The binder covered a surface of helices and loops on a winged helix-turn-helix domain-containing protein from an uncultured Acetatifactor sp. The starting design, a helical minibinder of 94 residues, met this surface with its second and third helices and the loop after the third. Every structure and binding effect described here came from computation, and none was measured.

Target sequence: MSCWCVLKRNECSQNVYRMDNVAIHEKEHMVLLDGNPVELKPMEYSLLLMLVRHPNMVFSREQLLQEVWGDRYFGETRTVDNHIAILRKKLNWSEKIVTVHRVGYKLEVR

Starting binder: SRAVRELVREIRRNLPVSNEDLEMIVEMARGHARTFLRRLRKAKRRGEDLSALAERFRESFREQALAEYGSTRAKRIVHRLLARRFRRLVRRAQ

Structure prediction before any mutation:
Amino acid sequence: MSCWCVLKRNECSQNVYRMDNVAIHEKEHMVLLDGNPVELKPMEYSLLLMLVRHPNMVFSREQLLQEVWGDRYFGETRTVDNHIAILRKKLNWSEKIVTVHRVGYKLEVR
Amino acid sequence: SRAVRELVREIRRNLPVSNEDLEMIVEMARGHARTFLRRLRKAKRRGEDLSALAERFRESFREQALAEYGSTRAKRIVHRLLARRFRRLVRRAQ
Repeated sequence: MSCWCVLKRNECSQNVYRMDNVAIHEKEHMVLLDGNPVELKPMEYSLLLMLVRHPNMVFSREQLLQEVWGDRYFGETRTVDNHIAILRKKLNWSEKIVTVHRVGYKLEVR
Repeated sequence: SRAVRELVREIRRNLPVSNEDLEMIVEMARGHARTFLRRLRKAKRRGEDLSALAERFRESFREQALAEYGSTRAKRIVHRLLARRFRRLVRRAQ
């Protein structure tokens, strides 16, 4: 993750995640769908970043709740399901964010 | 539980937000209230500070759900509803 930062310092400071039709400009806190800005609420954006930083890794709902919402969130894991559904809709990623039955969610990248 | 259903009903009746935001707020409030009731029973058995527990749960909801899905007016309404409901539950538990 960070090894190419040493060689290209400007590249690390301008990291862009590109997944199909979506580009995430982390420094600008900006998400583009087919080149057009998409508005994500803070936790939607944080959830998206968690997934794109760990492609093909399966996260349980409990892991996502802990990692994205933190220790102080006392709600139920259904919050994760709702935010996943919003990401799928806003990014047209119904096939990219995969439900792994009885385990959790992953962002599938070839 | 009845207390959670009553809270949800009050939220649905009183919030001036879009239907999409309302459903998100309701589901988060339901989860917080259910978790609060489970923790309240444990805290009572252990002699813990029930009012402090209620405050932590209200703050969590404000910081996580309301900041994201509500107008300023809607946030104040929900905060008051939770404060009244959780305070009543604490009194009954004591």

On the target, the site included a loop carrying R72, Y73, F74, G75 and E76, a helix presenting R78, T79, N82, H83 and I86, and the stretch from K41 to E44. All changes were made in the binder, each variant being built from the running best and compared with it.

## Variant 1: T35G

Binder T35, on helix 2, hydrogen-bonded to the backbone of target F74. Replacing it with glycine was predicted to be severely damaging, and no reliable complex emerged. Glycine lacks the hydroxyl for that bond and tends to loosen helices, either of which could explain the loss.

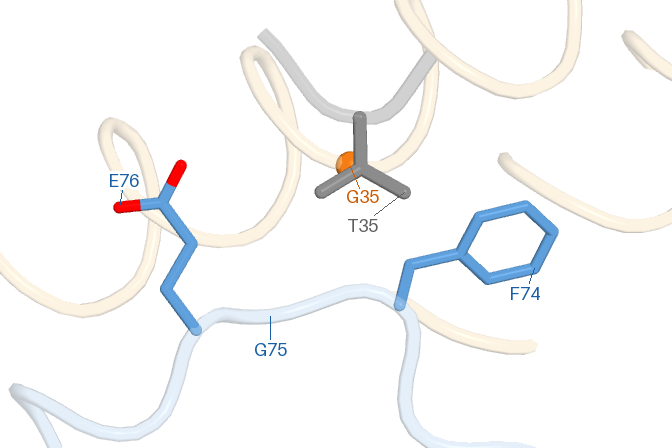
T35G beside target F74, G75 and E76, with the old side chain in gray, the new one in orange and target residues in blue. Only one of the repeated predictions is pictured each time, with dashes for its possible hydrogen bonds; the text follows the consensus of the predictions, so the two can differ.

## Variant 2: H32Q and R56E

H32, on helix 2, lay against target Y73, F74 and G75, while R56, on helix 3, only grazed F74. The pair was far inferior by the score and left the binder's placement uncertain. Losing a flat ring against this aromatic loop was a plausible cause, though the charge reversal at 56 could also have contributed.

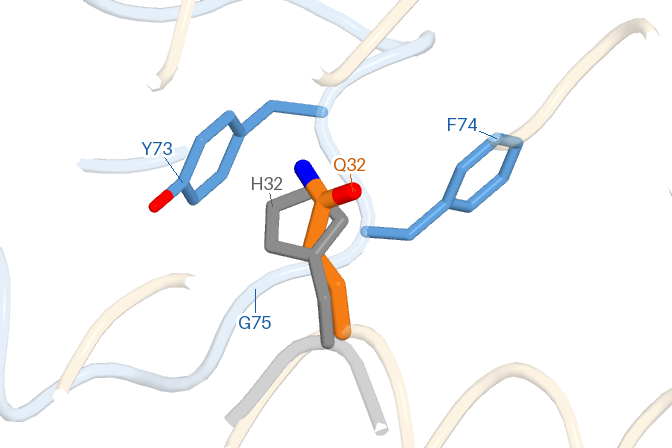
H32Q with target Y73, F74 and G75.

## Variant 3: E27L and G31R

On helix 2, E27 packed against target R78 and formed a salt bridge with it, and G31 brushed F74, G75 and E76. Together the changes were predicted to weaken binding sharply, with no dependable docking. Leucine could not pair with R78, and arginine may have been too bulky for the space glycine left.

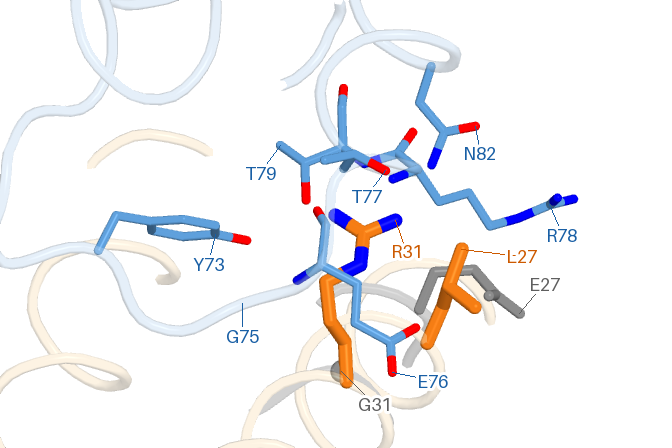
E27L and G31R, overlaid on the earlier pose, near target G75, E76 and R78.

## Variant 4: E68D

E68, in the loop after helix 3, rested on target K41, P42 and M43 and hydrogen-bonded to the M43 backbone. Shortening it to aspartate was predicted to be highly advantageous, and this variant became the running best.

D68 kept the same contacts, while binder Y69 lost its hydrogen bonds to target E44 and H83 and its packing on H83. The contacts alone did not explain the gain, although a shorter side chain may have held the backbone bond with less freedom to move.

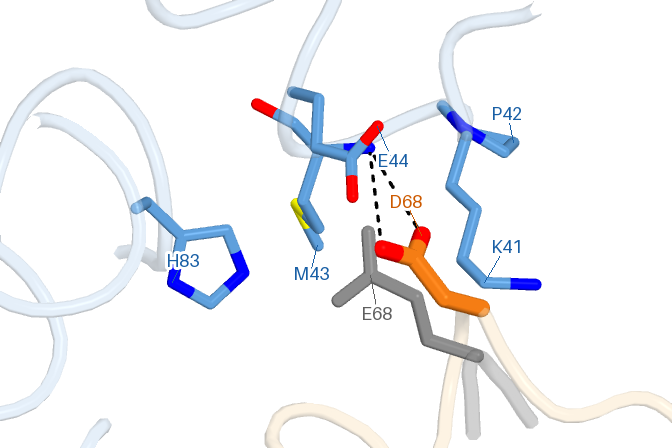
E68D with target K41, P42, M43, E44 and H83.

## Variant 5: F86L

Binder F86, on helix 4, had no lasting contact with the target. Leucine was predicted to be tolerated, with no clear gain, and was not adopted here. It too stayed off the interface. Elsewhere, binder E27 regained its packing and salt bridge with target R78 but also came near the like-charged E76.

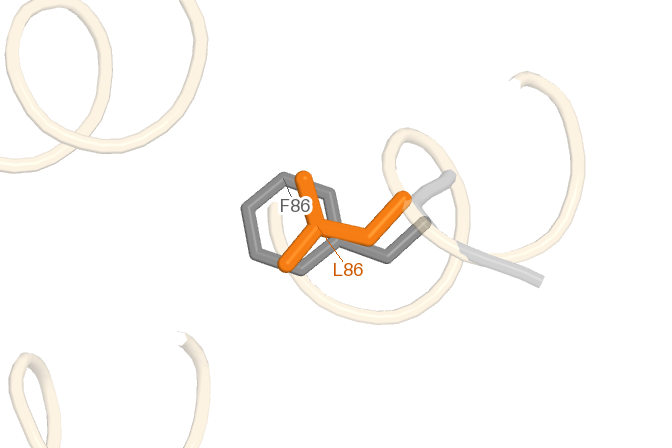
F86L, with no target residue close enough to draw.

## Variant 6: R34E and Y69F

R34, on helix 2, formed a salt bridge with target E76, and the binder's loop residue Y69 leaned on target K41. The variant was much inferior by the score and had no trustworthy pose. Glutamate facing E76 probably turned attraction into repulsion, but the loss of the tyrosine hydroxyl was not tested separately.

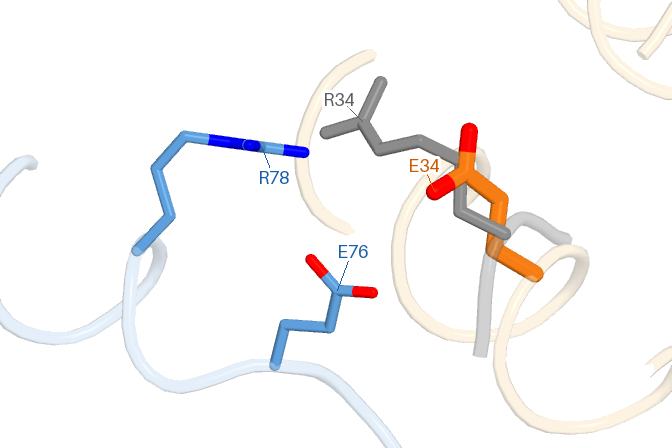
R34E near target E76 and R78.

## Variant 7: R56F and A65L

Both positions lay on helix 3, where R56 now packed against target F74 and A65 made glancing contact with Y73. The prediction was for greatly weakened binding, without a settled complex. Added hydrophobic bulk may have crowded the target loop or the binder's own helices.

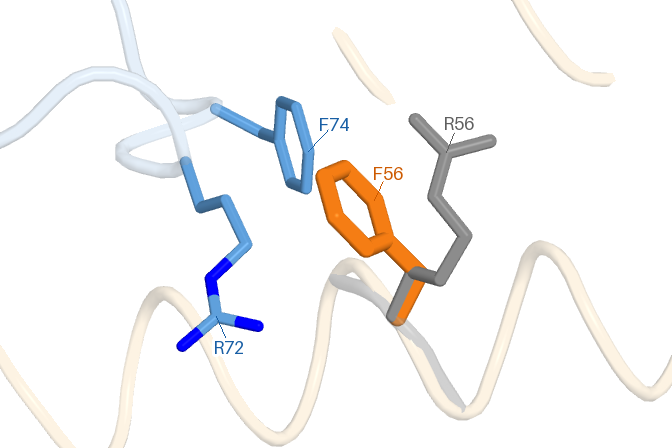
R56F, overlaid on the earlier pose, near target R72 and F74.

## Variant 8: I25M and A67P

I25, on helix 2, made no consistent target contact, and the loop residue A67 only skimmed target M43. This pair was superior by the score and was carried forward.

Neither new residue held a steady contact, but binder E27 again paired with target R78, close to E76. That bridge had brought no gain in variant 5, so it was an unconvincing explanation. Proline may have stiffened the loop ahead of D68, or methionine may have adjusted the binder's internal packing.

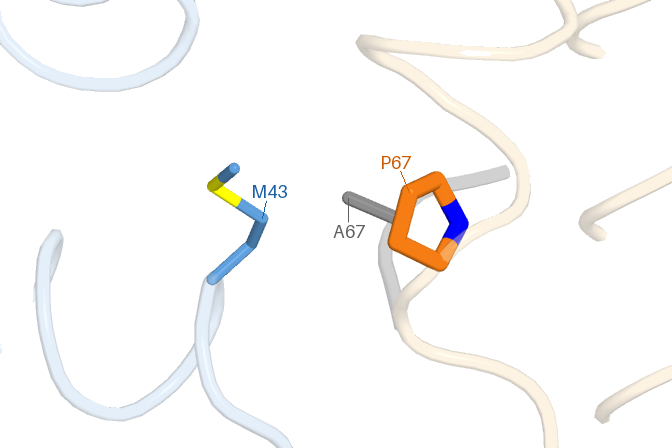
A67P beside target M43.

## Variant 9: R34L and S60T

R34 packed and formed a salt bridge with target E76, while lying near the like-charged R78. S60, on helix 3, hydrogen-bonded to the backbone of target R72 and F74 and touched F74. The changes were predicted to be very damaging, and the binding mode became uncertain. Leucine removed the charge pair, and threonine's extra methyl group may have crowded a close approach to the backbone.

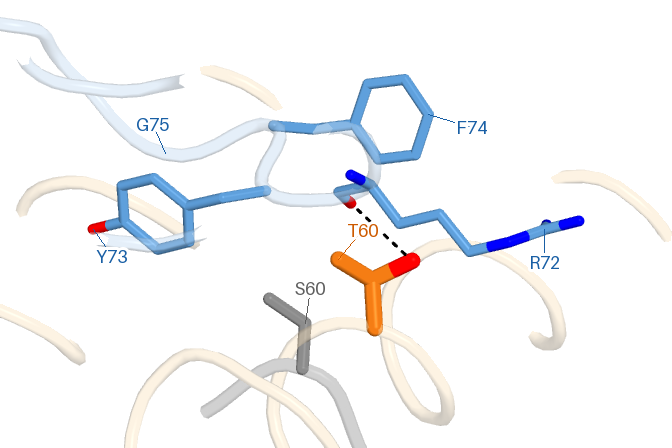
S60T with target R72, Y73, F74 and G75.

## Variant 10: E27H

In the running best, E27 packed and paired with target R78, near E76. Histidine alone was predicted to weaken binding substantially and gave no credible pose. An acid probably suited the neighborhood of R78 better than a largely neutral ring. Since the bridge came and went among well-placed designs, however, its loss may not have been the whole cause.

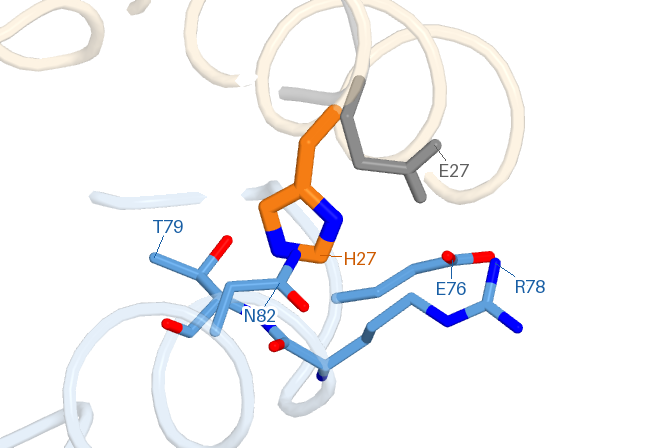
E27H, overlaid on the earlier pose, near target E76, R78, T79 and N82.

## Variant 11: H32N and D68S

H32 covered target Y73, F74 and G75, now with a hydrogen bond to the G75 backbone, and D68 held K41, P42 and M43. By the score this variant was far inferior, with no convincing complex. Smaller side chains may have loosened both patches at once.

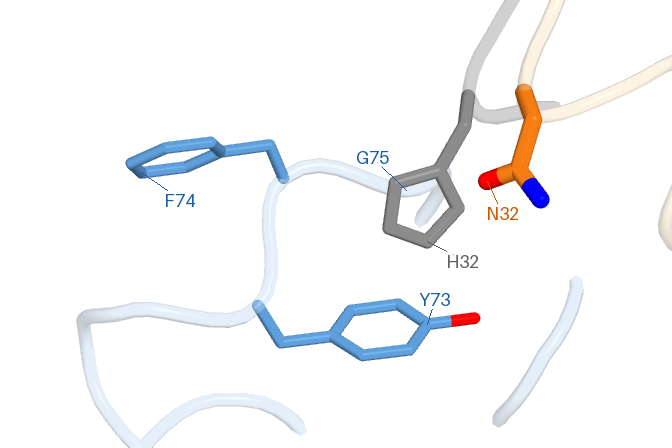
H32N, overlaid on the earlier pose, with target Y73, F74 and G75.

## Variant 12: H32I and A83S

H32 supplied packing and a backbone hydrogen bond at the target loop, whereas binder A83, on helix 4, had no stable target contact. The predicted damage was large, and the binder found no reliable placement. Branched isoleucine offered neither a flat face nor a polar group, making it the likelier cause, though it was not isolated.

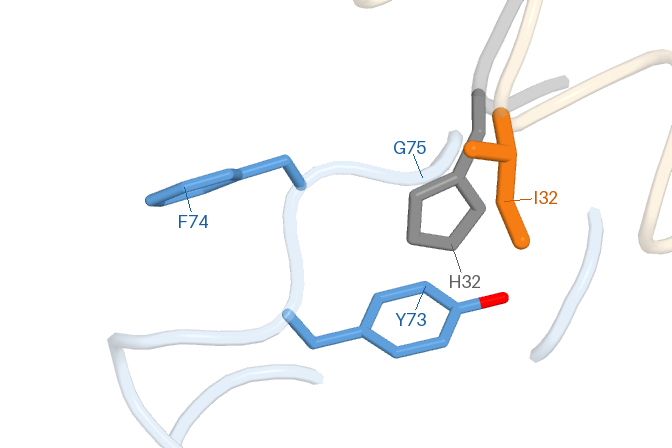
H32I, overlaid on the earlier pose, with target Y73, F74 and G75.

## Variant 13: Q64H and R84E

Q64, on helix 3, packed against target R72 and Y73, while R84, on helix 4, lay off the interface. Both changes together were predicted to be tolerated, leaving the running best in place. H64 kept the same packing and E84 made no steady contact, suggesting that position 64 could accept another polar side chain of similar size.

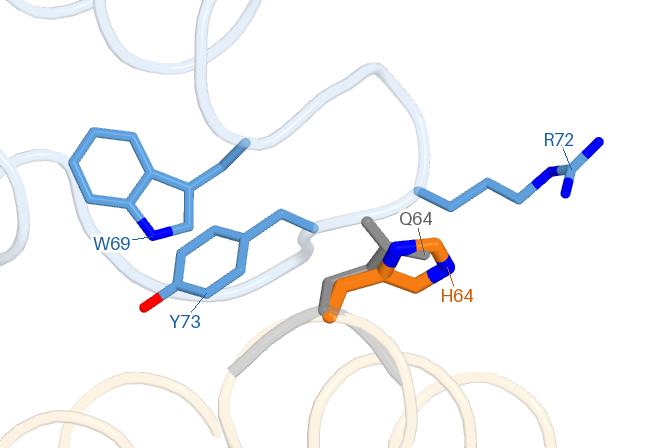
Q64H with target W69, R72 and Y73.

## Variant 14: K75F and R84E

Neither binder K75 nor R84, both on helix 4, touched the target consistently. The combination was predicted to be strongly damaging.

The new residues also stayed clear of the target. Binder Q64 gained a hydrogen bond to the target W69 backbone, P67 picked up packing on P42 and M43, and D68 lost its packing on P42. These shifts did not readily explain so large a drop. Because R84E had been tolerated alongside Q64H, suspicion fell on K75F, perhaps acting through the binder's fold.

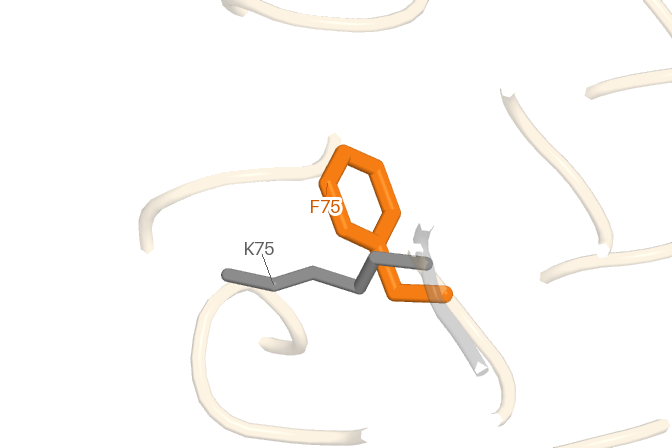
K75F, with no target residue close enough to draw.

## Variant 15: S51E and F86L

Binder S51, on helix 3, and F86, on helix 4, were both away from the interface. The pair was predicted to strengthen binding and became the running best. Neither new side chain made a lasting target contact, so the reason was unclear. F86L had been neutral in an earlier background, which pointed tentatively to S51E or the combination, possibly through helix stability.

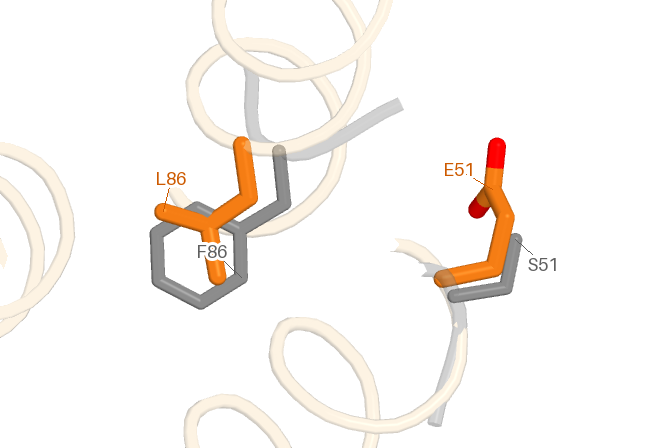
S51E and F86L, with no target residue close enough to draw.

## Variant 16: D21N and R34N

On helix 2, D21 formed a salt bridge with target K41, and R34 packed and paired with E76. Substituting asparagine at both was predicted to weaken binding greatly, and the docking became unreliable. Neutral amides could sustain neither charge pair, a likely reason for the loss.

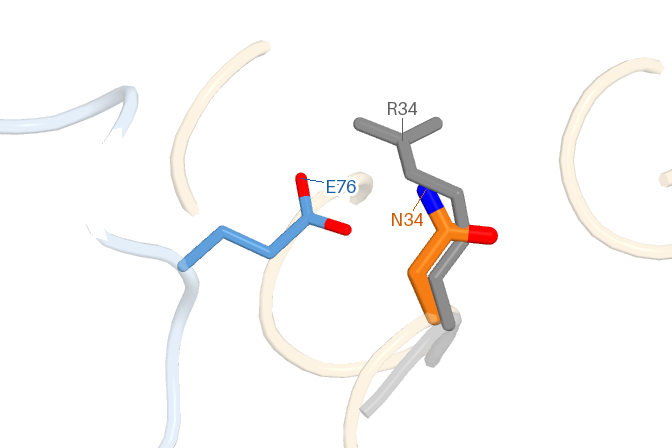
R34N, overlaid on the earlier pose, near target E76.

## Variant 17: H32Y and D68E

H32 lay on target Y73, F74 and G75 and bonded to the G75 backbone, while D68 packed on K41, P42 and M43 and bonded to the M43 backbone. The score was essentially unchanged, and the variant was not kept.

Y32 preserved the packing but moved its hydrogen bond to the F74 backbone, to which binder S60 lost its own bond. E68 retained the aspartate's contacts. An aromatic ring therefore seemed to suit position 32. Given the earlier advantage of aspartate at 68, the two changes may have offset each other.

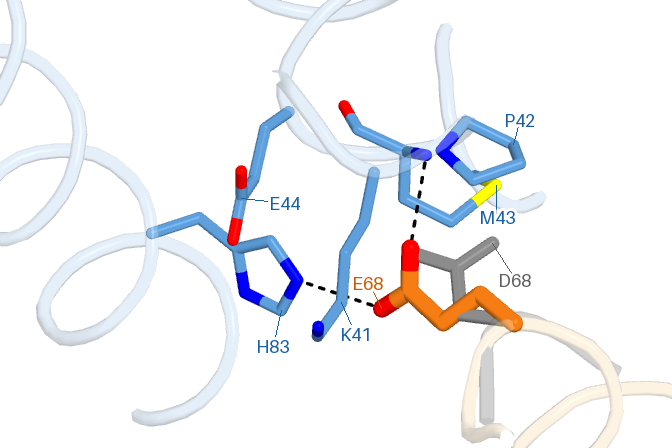
D68E with target K41, P42, M43, E44 and H83.

## Variant 18: Q64A and D68L

Q64 rested against target R72 and Y73, and D68 held the K41 to M43 stretch. This variant was inferior by the score and was set aside.

A64 reached only Y73. L68 exchanged the aspartate's packing and M43 bond for a backbone hydrogen bond to K41, and binder Y69 lost contact with K41. Binder E20 gained packing on target I86, and E27 gained hydrogen bonds to T79, but these apparently did not compensate.

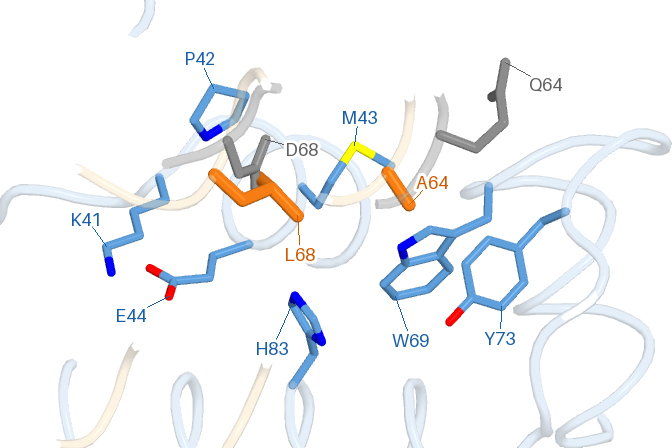
D68L and Q64A near target K41, P42, M43 and Y73.

## Variant 19: H32N and E63Q

H32 packed and hydrogen-bonded along the target loop, while E63, on helix 3, had only a marginal contact with target R72. Heavy damage was predicted, with no well-defined complex. Asparagine at 32 had now accompanied a large loss with two different partners, implicating the missing ring, although neutralizing E63 may have added to it.

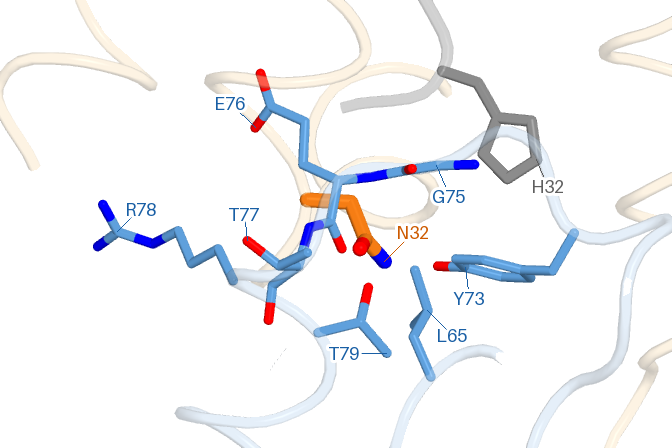
H32N, overlaid on the earlier pose, near target Y73, G75 and E76.

## What the predictions favored

The best design overall was variant 15, which carried I25M, S51E, A67P, E68D and F86L. It was far superior to the start by the score, and its interface was predicted with confidence.

Final binder: SRAVRELVREIRRNLPVSNEDLEMMVEMARGHARTFLRRLRKAKRRGEDLEALAERFRESFREQALPDYGSTRAKRIVHRLLARRLRRLVRRAQ

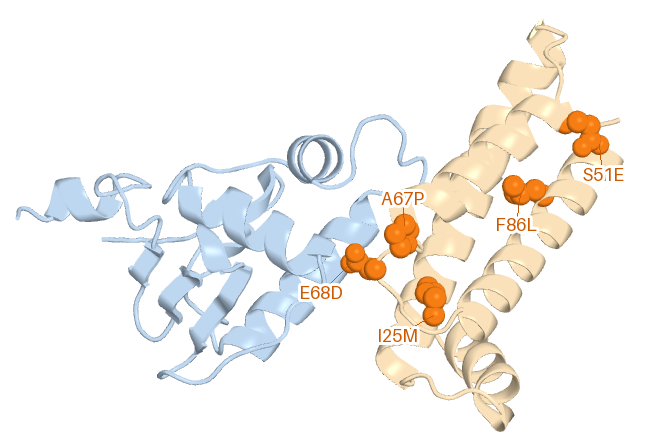
The final complex, with the target in pale blue, the binder in pale orange and side chains that differ from the start as orange spheres.

At the target's R72 to G75 loop, the predictions favored an aromatic ring at binder position 32, histidine or tyrosine, and the hydroxyls of T35 and S60 bonding to the backbone. Binder F57 packed on F74, and glutamine or histidine at 64 covered R72 and Y73. Along the adjoining target helix, binder M24 lay on N82, H83 and I86, and M28 on T79, though neither was varied.

Complementary charges surrounded this center, with binder R34 and R38 facing target E76 and D21 facing K41. Glutamate was favored at 27, even though its bridge to R78 was absent from the final model. At target K41 to M43, the predictions favored an acid at binder position 68, with aspartate ahead in the only isolated comparison, and Y69 resting on K41.

The clearest changes to avoid were T35G and E27H, each predicted to be very damaging alone. Paired changes also argued against nonaromatic residues at 32, loss of arginine at 34, serine or leucine at 68, and added bulk at 31, 60 or 65. Positions off the interface could not be assumed harmless, since changes there accompanied both predicted gains and a large loss.